# Nanobody design against a bacterial HNH domain-containing protein

Target, an HNH domain-containing protein: MAWVFLRSDPIDGLDPNEWRRDLCGATIRRSEHGNTESKHGWEIDHVQPVAFGGGDELENLQPLQWENNRAKGNGLLRCAVRS

Starting nanobody (numbered sequentially along the chain): QVQLQESGGGLVQAGGSLRLSCTASGRLSSNSLLGWFRQAPGKDREFVAAILWSSGVTDNAGSVKGRFTISRDNAKNTVYLQMNSLKPEDTAVYYCAAEEDRKRNYGRVTIYWGQGTQVTVSS

Predicted starting complex, target first:
Amino acid sequence: MAWVFLRSDPIDGLDPNEWRRDLCGATIRRSEHGNTESKHGWEIDHVQPVAFGGGDELENLQPLQWENNRAKGNGLLRCAVRS
Amino acid sequence: QVQLQESGGGLVQAGGSLRLSCTASGRLSSNSLLGWFRQAPGKDREFVAAILWSSGVTDNAGSVKGRFTISRDNAKNTVYLQMNSLKPEDTAVYYCAAEEDRKRNYGRVTIYWGQGTQVTVSS
């Protein structure tokens, strides 16, 4: 989702519509949403996990690089990757 | 707190144009994200366009790309949506949205919504 991706930090010198940093500082690329074969692949994360009643409202969503998302699971954010 | 007031909606013939305005009261930070969503009867609210307040970087949903243009006037605390080549499928209530502080803190964010303005495109 465009709104959720645009929420993340821009990267100096890179196209802000294509490149951002997730909360951990990992570089993510808009065109690589869901790509777990790329170090810049990313997924939409529920801040409050669905398993604990979190919903799909925009307020509860954030972009995470896919390895950082896997490291978090249903728990606290654990930053596996930064760049 | 930020309050949003939309204006400019109405009835228009297919192929016509409208310009929506959204004026924010309260303070908008340089990290603010503003934009438009729309909701047709019986459907979920959908993203239309967004703009980063300070940089002016924009993005549009694919369904309106090339027809709708989002812009802002920082001095007037106002975001605009220019809608050209309108189709009956564009008929919806259009909502302005603002996320005034895009903090990188872990946690939920607050999004402010306007009350909406009706756009009706007749065939």

All structures and binding changes described here came from a model's predictions for each variant, and none was measured.

## CDR1, CDR2 and the target's first helix

The first mutant combined L to G at position 33, D to N at position 59 and R to S at position 108. L33 had packed on target W3 and L6, D59 had formed a salt bridge with target R30, and R108 had engaged target E57, E59 and N60. Predicted binding was weaker than for the starting design. No reliable pose emerged, so the loss could not be traced to one substitution.

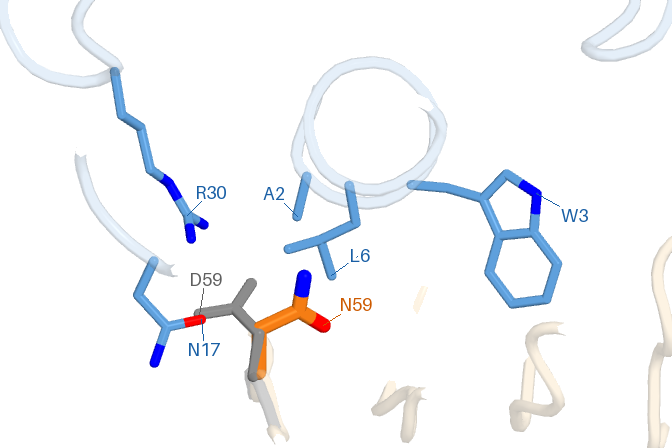
D to N at position 59 near target L6 and R30, with the mutant overlaid on the earlier pose (old side chain gray, new orange, target residues blue). Each close-up shows one of several predicted models, with close polar atoms joined by dashes; the text goes by what most predictions agree on, which may be fewer bonds.

The next mutant carried L to I at position 33, S to D at position 55 and D to V at position 59. L33 and D59 had the contacts above, while S55 had no steady partner. This mutant outperformed the start in silico and became the incumbent. I33 added target R7 to its packing, D55 formed a salt bridge with target R20, and V59 lay against target A2 and L6. Nonpolar contact with the helix and a new charge pair probably outweighed the lost bridge to R30.

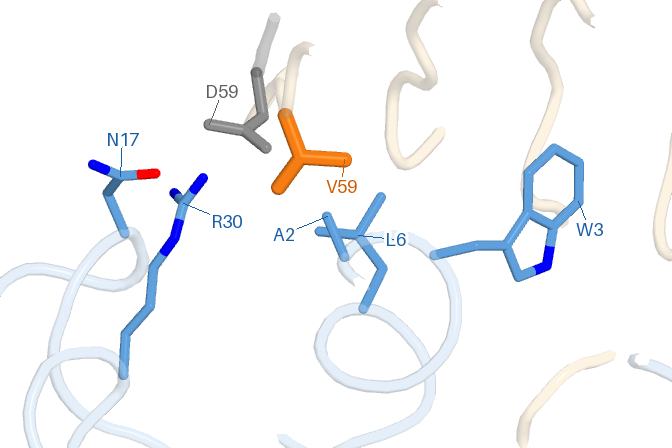
D to V at position 59, with target A2, W3, L6 and R30.

## The CDR3 loop and neighboring positions

V to E at position 59 came with R to K at position 102. V59 had packed on target A2 and L6, while R102 had hydrogen-bonded to the backbone of target R7 and S8 and paired with target D9. The predicted effect was negative. Binder E59 kept the packing and regained the bridge to target R30, but K102 held no steady contact and the bridge from binder D55 disappeared. Lysine may have been unable to reproduce arginine's several hydrogen bonds.

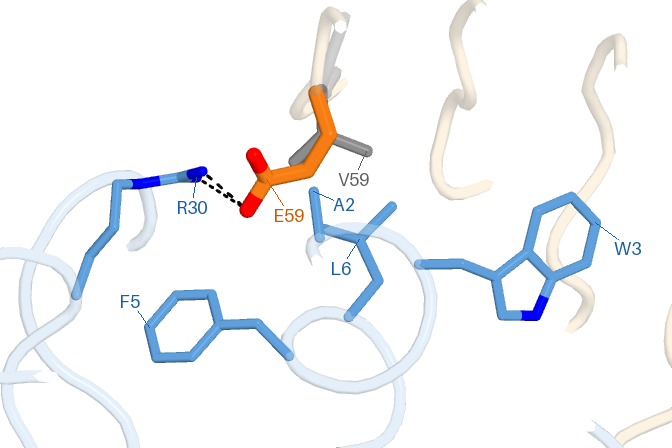
V to E at position 59, with target A2, L6 and R30.

Another mutant had L to V at position 34, L to I at position 52 and R to H at position 108. L34 had only grazed target W3, and L52 target L6 and R20, whereas R108 had bonded to target E57 and N60. It underperformed the incumbent in silico. V34 remained peripheral and I52 packed on target L6, but H108 had no stable partner. Histidine, shorter and mostly neutral, was probably a poor match for this acidic patch.

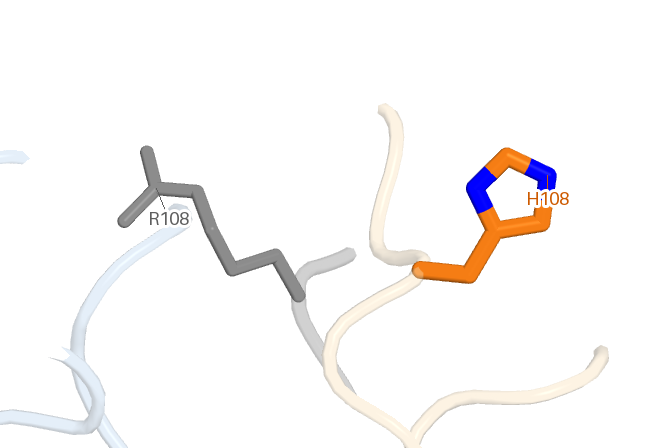
R to H at position 108, with the old binder overlaid on the new pose and no target residue near enough to draw.

I to L at position 33 was paired with R to G at position 102. I33 had touched target W3, L6 and R7, and R102 the target's R7–D9 loop. Predicted binding weakened. L33 no longer reached R7, G102 scarcely brushed it, and the bridge from binder D55 was lost. Reduced contact with that loop was a plausible cause.

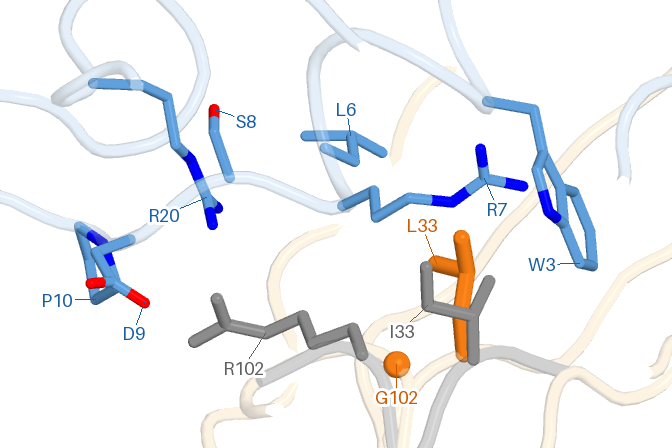
R to G at position 102 and I to L at position 33, with target W3, L6, R7, S8 and D9.

V to D at position 59, R to D at position 102 and I to L at position 111 were tried together. V59 had rested on the target's first helix, R102 on the following loop, and I111 on target L58 and E59. The effect on predicted binding was negative, and the model found no dependable pose. An aspartate at 102 might have been repelled by target D9.

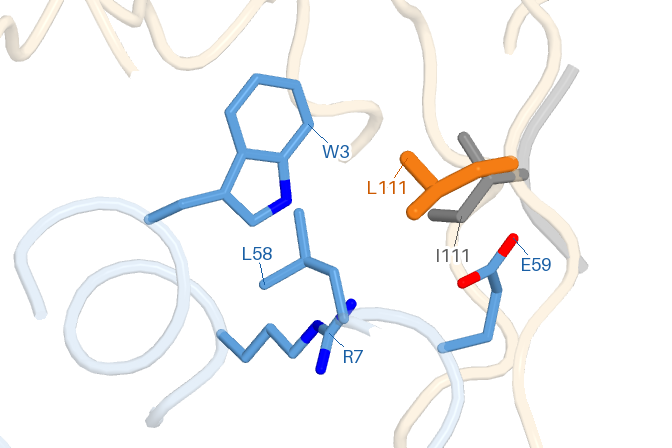
I to L at position 111, with target W3, R7, L58 and E59.

Next came D to L at position 55, Y to Q at position 106 and I to K at position 111. D55 had paired with target R20, Y106 had packed on target L23 and L77, and I111 on target L58 and E59. The mutant underperformed in silico. Its pose was too uncertain to interpret, though removing a salt bridge while making two packing residues polar could have been costly.

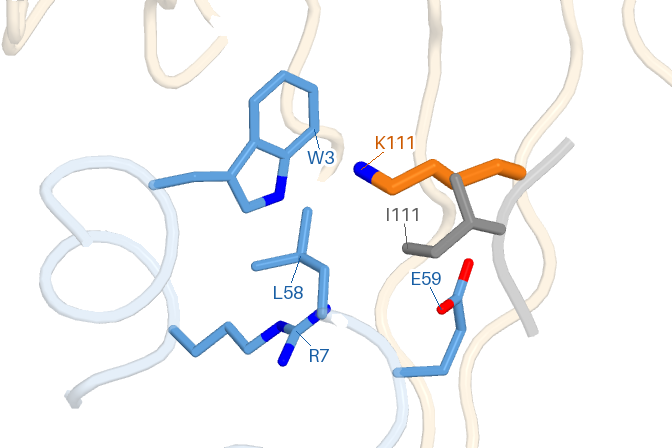
I to K at position 111, with target W3, R7, L58 and E59.

## Around target L6, R20 and V47

I to F at position 33 accompanied L to V at position 52. I33 had packed on target W3, L6 and R7, while L52 had hardly met target L6 and R20. Predicted binding was weaker. F33 kept the same partners and V52 stayed marginal, but binder D55 lost its bridge and binder V57 lost packing. The changed side-chain sizes may have shifted CDR2.

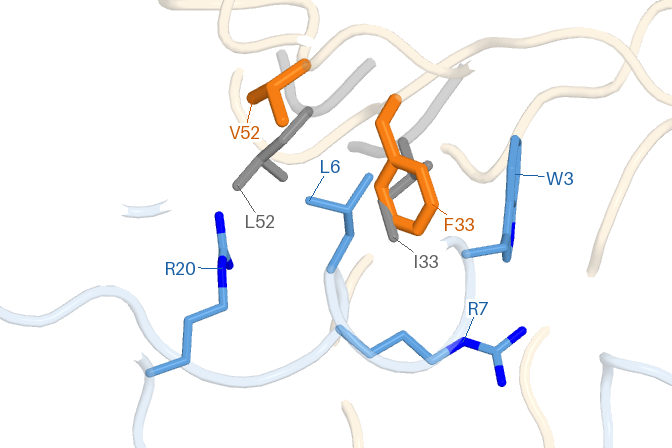
I to F at position 33 and L to V at position 52, with target W3, L6, R7 and R20.

G to L at position 107 was tested alone, at a residue that had only skimmed target V47. Predicted binding was essentially unchanged, and the incumbent stayed. L107 also just skimmed V47, so the extra bulk apparently found little to pack against.

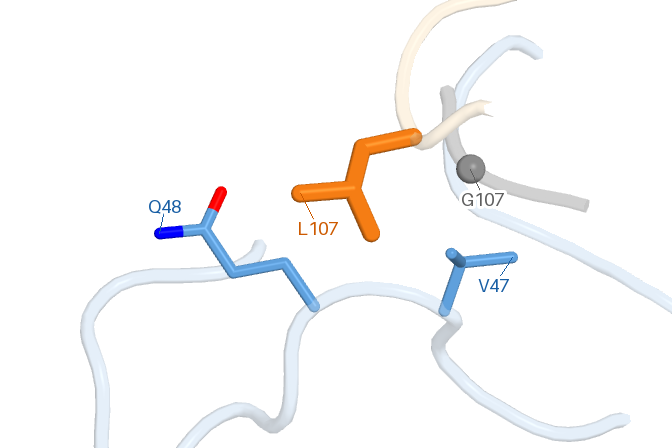
G to L at position 107, with target V47 and Q48.

L to H at position 52 was another single substitution, replacing the leucine at the fringe of target L6 and R20. The predicted effect was positive, and this mutant became the incumbent. H52 packed on L6 and hydrogen-bonded to R20, while binder D55 gained contact with target P16. The histidine ring probably suited a spot between a nonpolar and a charged side chain, offering surface to one and an acceptor nitrogen to the other.

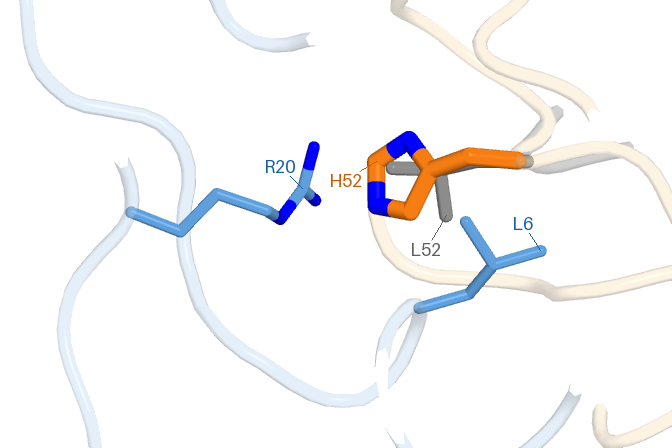
L to H at position 52, with target L6 and R20.

H to Q at position 52 was combined with Y to L at position 106. H52 had engaged target L6 and R20, while Y106 by then only brushed target V47. This pair underperformed in silico. Q52 kept the packing without the hydrogen bond, and L106 made no lasting contact. The missing bond suggested that polarity alone was insufficient at 52, although either substitution could have contributed.

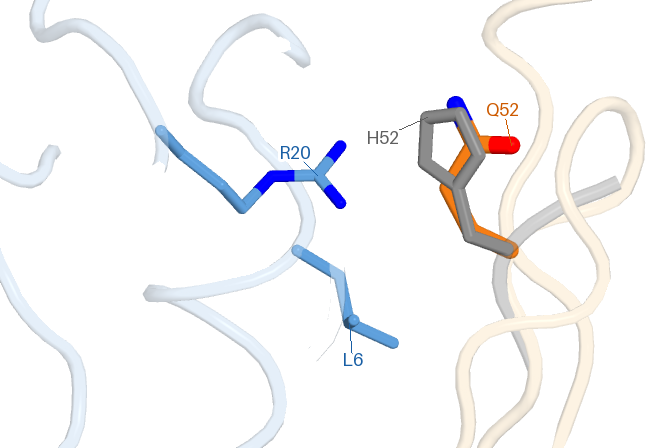
H to Q at position 52, with target L6 and R20.

The following mutant had N to K at position 31 and I to M at position 33. N31 had lightly touched target D9 and P10, and I33 had packed on target W3, L6 and R7. Predicted binding came out weaker. K31 formed no steady contact despite the nearby acid, M33 missed R7, and binder D55 lost target P16 and R20. The compact, branched isoleucine may have supported this region better.

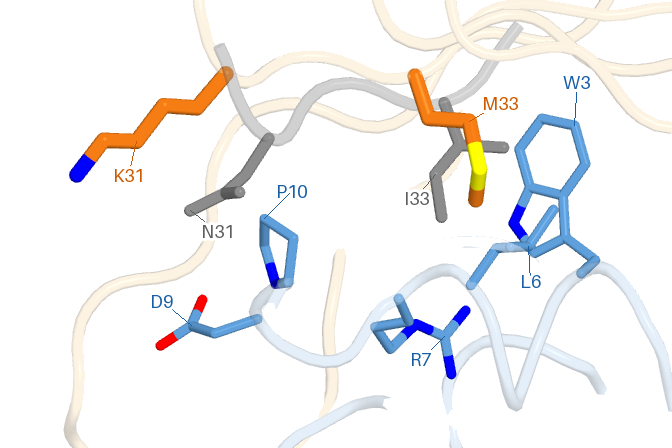
I to M at position 33 and N to K at position 31, with target W3, L6, R7, D9 and P10.

## The flanks of CDR3 and the outer contacts

E to I at position 99 came with I to S at position 111. E99 had hydrogen-bonded to target W3 and formed a salt bridge with target R7, while I111 had packed on target L58 and E59. Predicted binding was stronger, making this the incumbent. I99 packed on W3 and L58, S111 hydrogen-bonded to E59, and binder D101 took over the bridge to R7. The nonpolar W3–L58 surface probably suited isoleucine, with a neighbor preserving the charge pair.

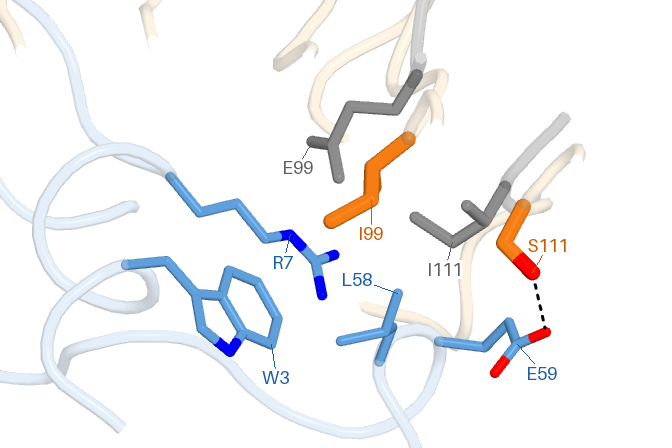
E to I at position 99 and I to S at position 111, with target W3, R7, L58 and E59.

R to W at position 108 was joined by S to E at position 111. R108 had engaged target E57, E59 and N60, and S111 had bonded to target E59. The mutant underperformed by a wide margin in silico. W108 lay against target V47 and Q48 instead, and E111, though bonded to the backbone of target E59, put two negative charges close together. Binder R104 also lost its bridge to target D9. Removing a positive charge and adding a negative one likely worked against this acidic patch.

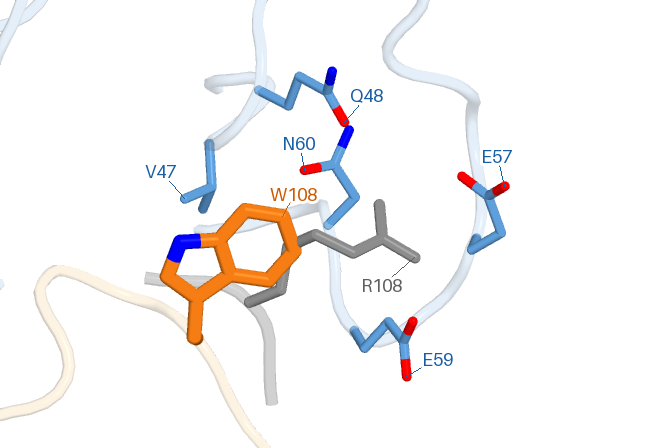
R to W at position 108, with target V47, Q48, E57, E59 and N60.

V to A at position 57 and S to A at position 111 followed. V57 had packed on target L6, P16 and N17, and S111 had bonded to target E59. The predicted effect was positive, and both substitutions entered the incumbent. A57 retained P16 and N17, binder T58 regained a backbone hydrogen bond to N17, and A111 packed on target L58 and E59. The smaller residue at 57 may have let CDR2 settle closer, and the serine's hydrogen bond appeared dispensable.

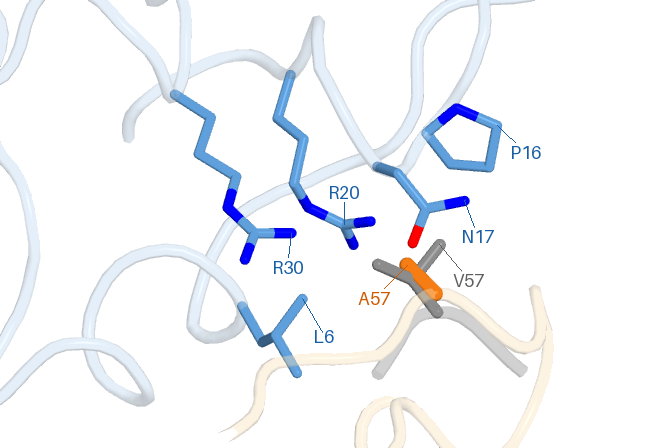
V to A at position 57, with target L6, P16 and N17.

I to P at position 33 was tried with A to P at position 57. I33 had packed on target L6 and R7, and A57 on target P16 and N17. Predicted binding was much weaker. Both prolines kept those partners, and P33 added target W3, so the contacts did not explain the drop. Proline's rigid backbone and missing amide hydrogen may have strained the loops.

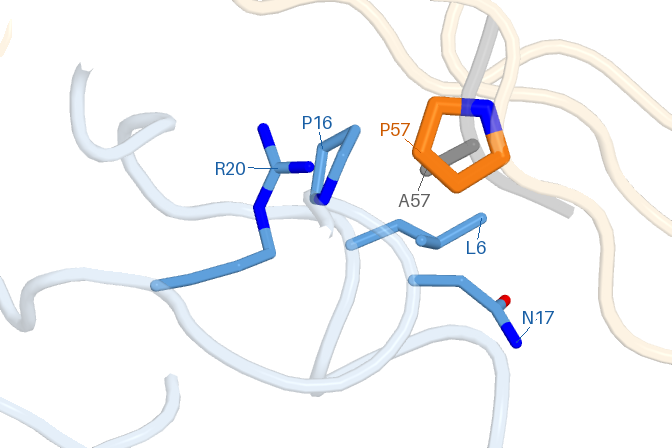
A to P at position 57, with target L6, P16, N17 and R20.

Y to Q at position 106 was paired with G to W at position 107. In this incumbent, Y106 packed on target L23, V47, Q62, K72 and L77 and hydrogen-bonded to target D45 and the V47 backbone. G107 made a backbone hydrogen bond to target R7. The pair underperformed in silico. Q106 kept L23 and V47 and bonded to Q62 but lost the rest, while W107 exchanged the R7 bond for packing on V47. Glutamine probably filled the site less fully than tyrosine.

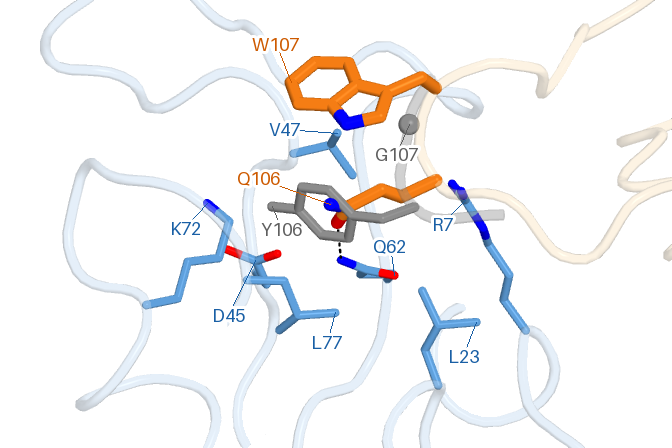
Y to Q at position 106 and G to W at position 107, with target R7, L23, D45, V47, Q62, K72 and L77.

## What the predictions favored

The best design was the incumbent carrying I33, H52, D55, A57, V59, I99 and A111. It far outperformed the start in silico and had a confidently modelled interface.

Final nanobody: QVQLQESGGGLVQAGGSLRLSCTASGRLSSNSILGWFRQAPGKDREFVAAIHWSDGATVNAGSVKGRFTISRDNAKNTVYLQMNSLKPEDTAVYYCAAIEDRKRNYGRVTAYWGQGTQVTVSS

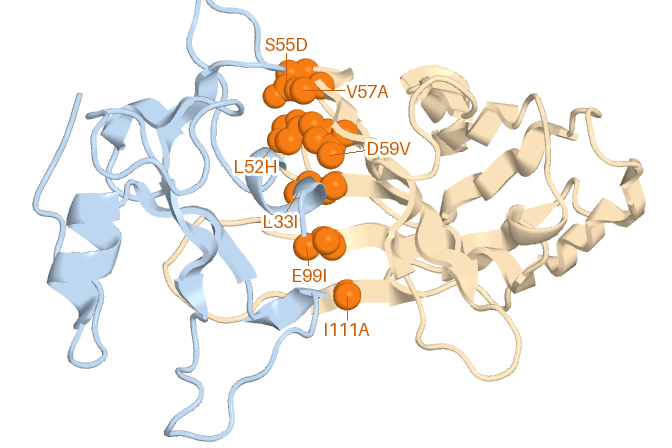
The final complex, with the target pale blue, the binder pale orange and side chains that differ from the start as orange spheres.

The predictions favored nonpolar cover for the target's first helix and L58, supplied by binder I33, V59 and I99 with framework F37, F47 and W113. Small side chains suited binder positions 57 and 111. Around that core, they favored complementary polar partners: binder H52 and D55 for target R20, D101 for R7, R104 for D9, and R108 for E57 and N60. Binder Y106 offered an aromatic ring and a hydroxyl to the site around target L23, D45 and V47.

Predicted binding was weaker in mutants that put prolines at 33 and 57, placed an acid at 111 beside target E59, or replaced binder Y106 or R108. The same held for replacing binder R102, although it was not among the final design's contacts. Most substitutions were tested in groups, so these preferences were largely inferred, and only the predicted gain from H52 was isolated.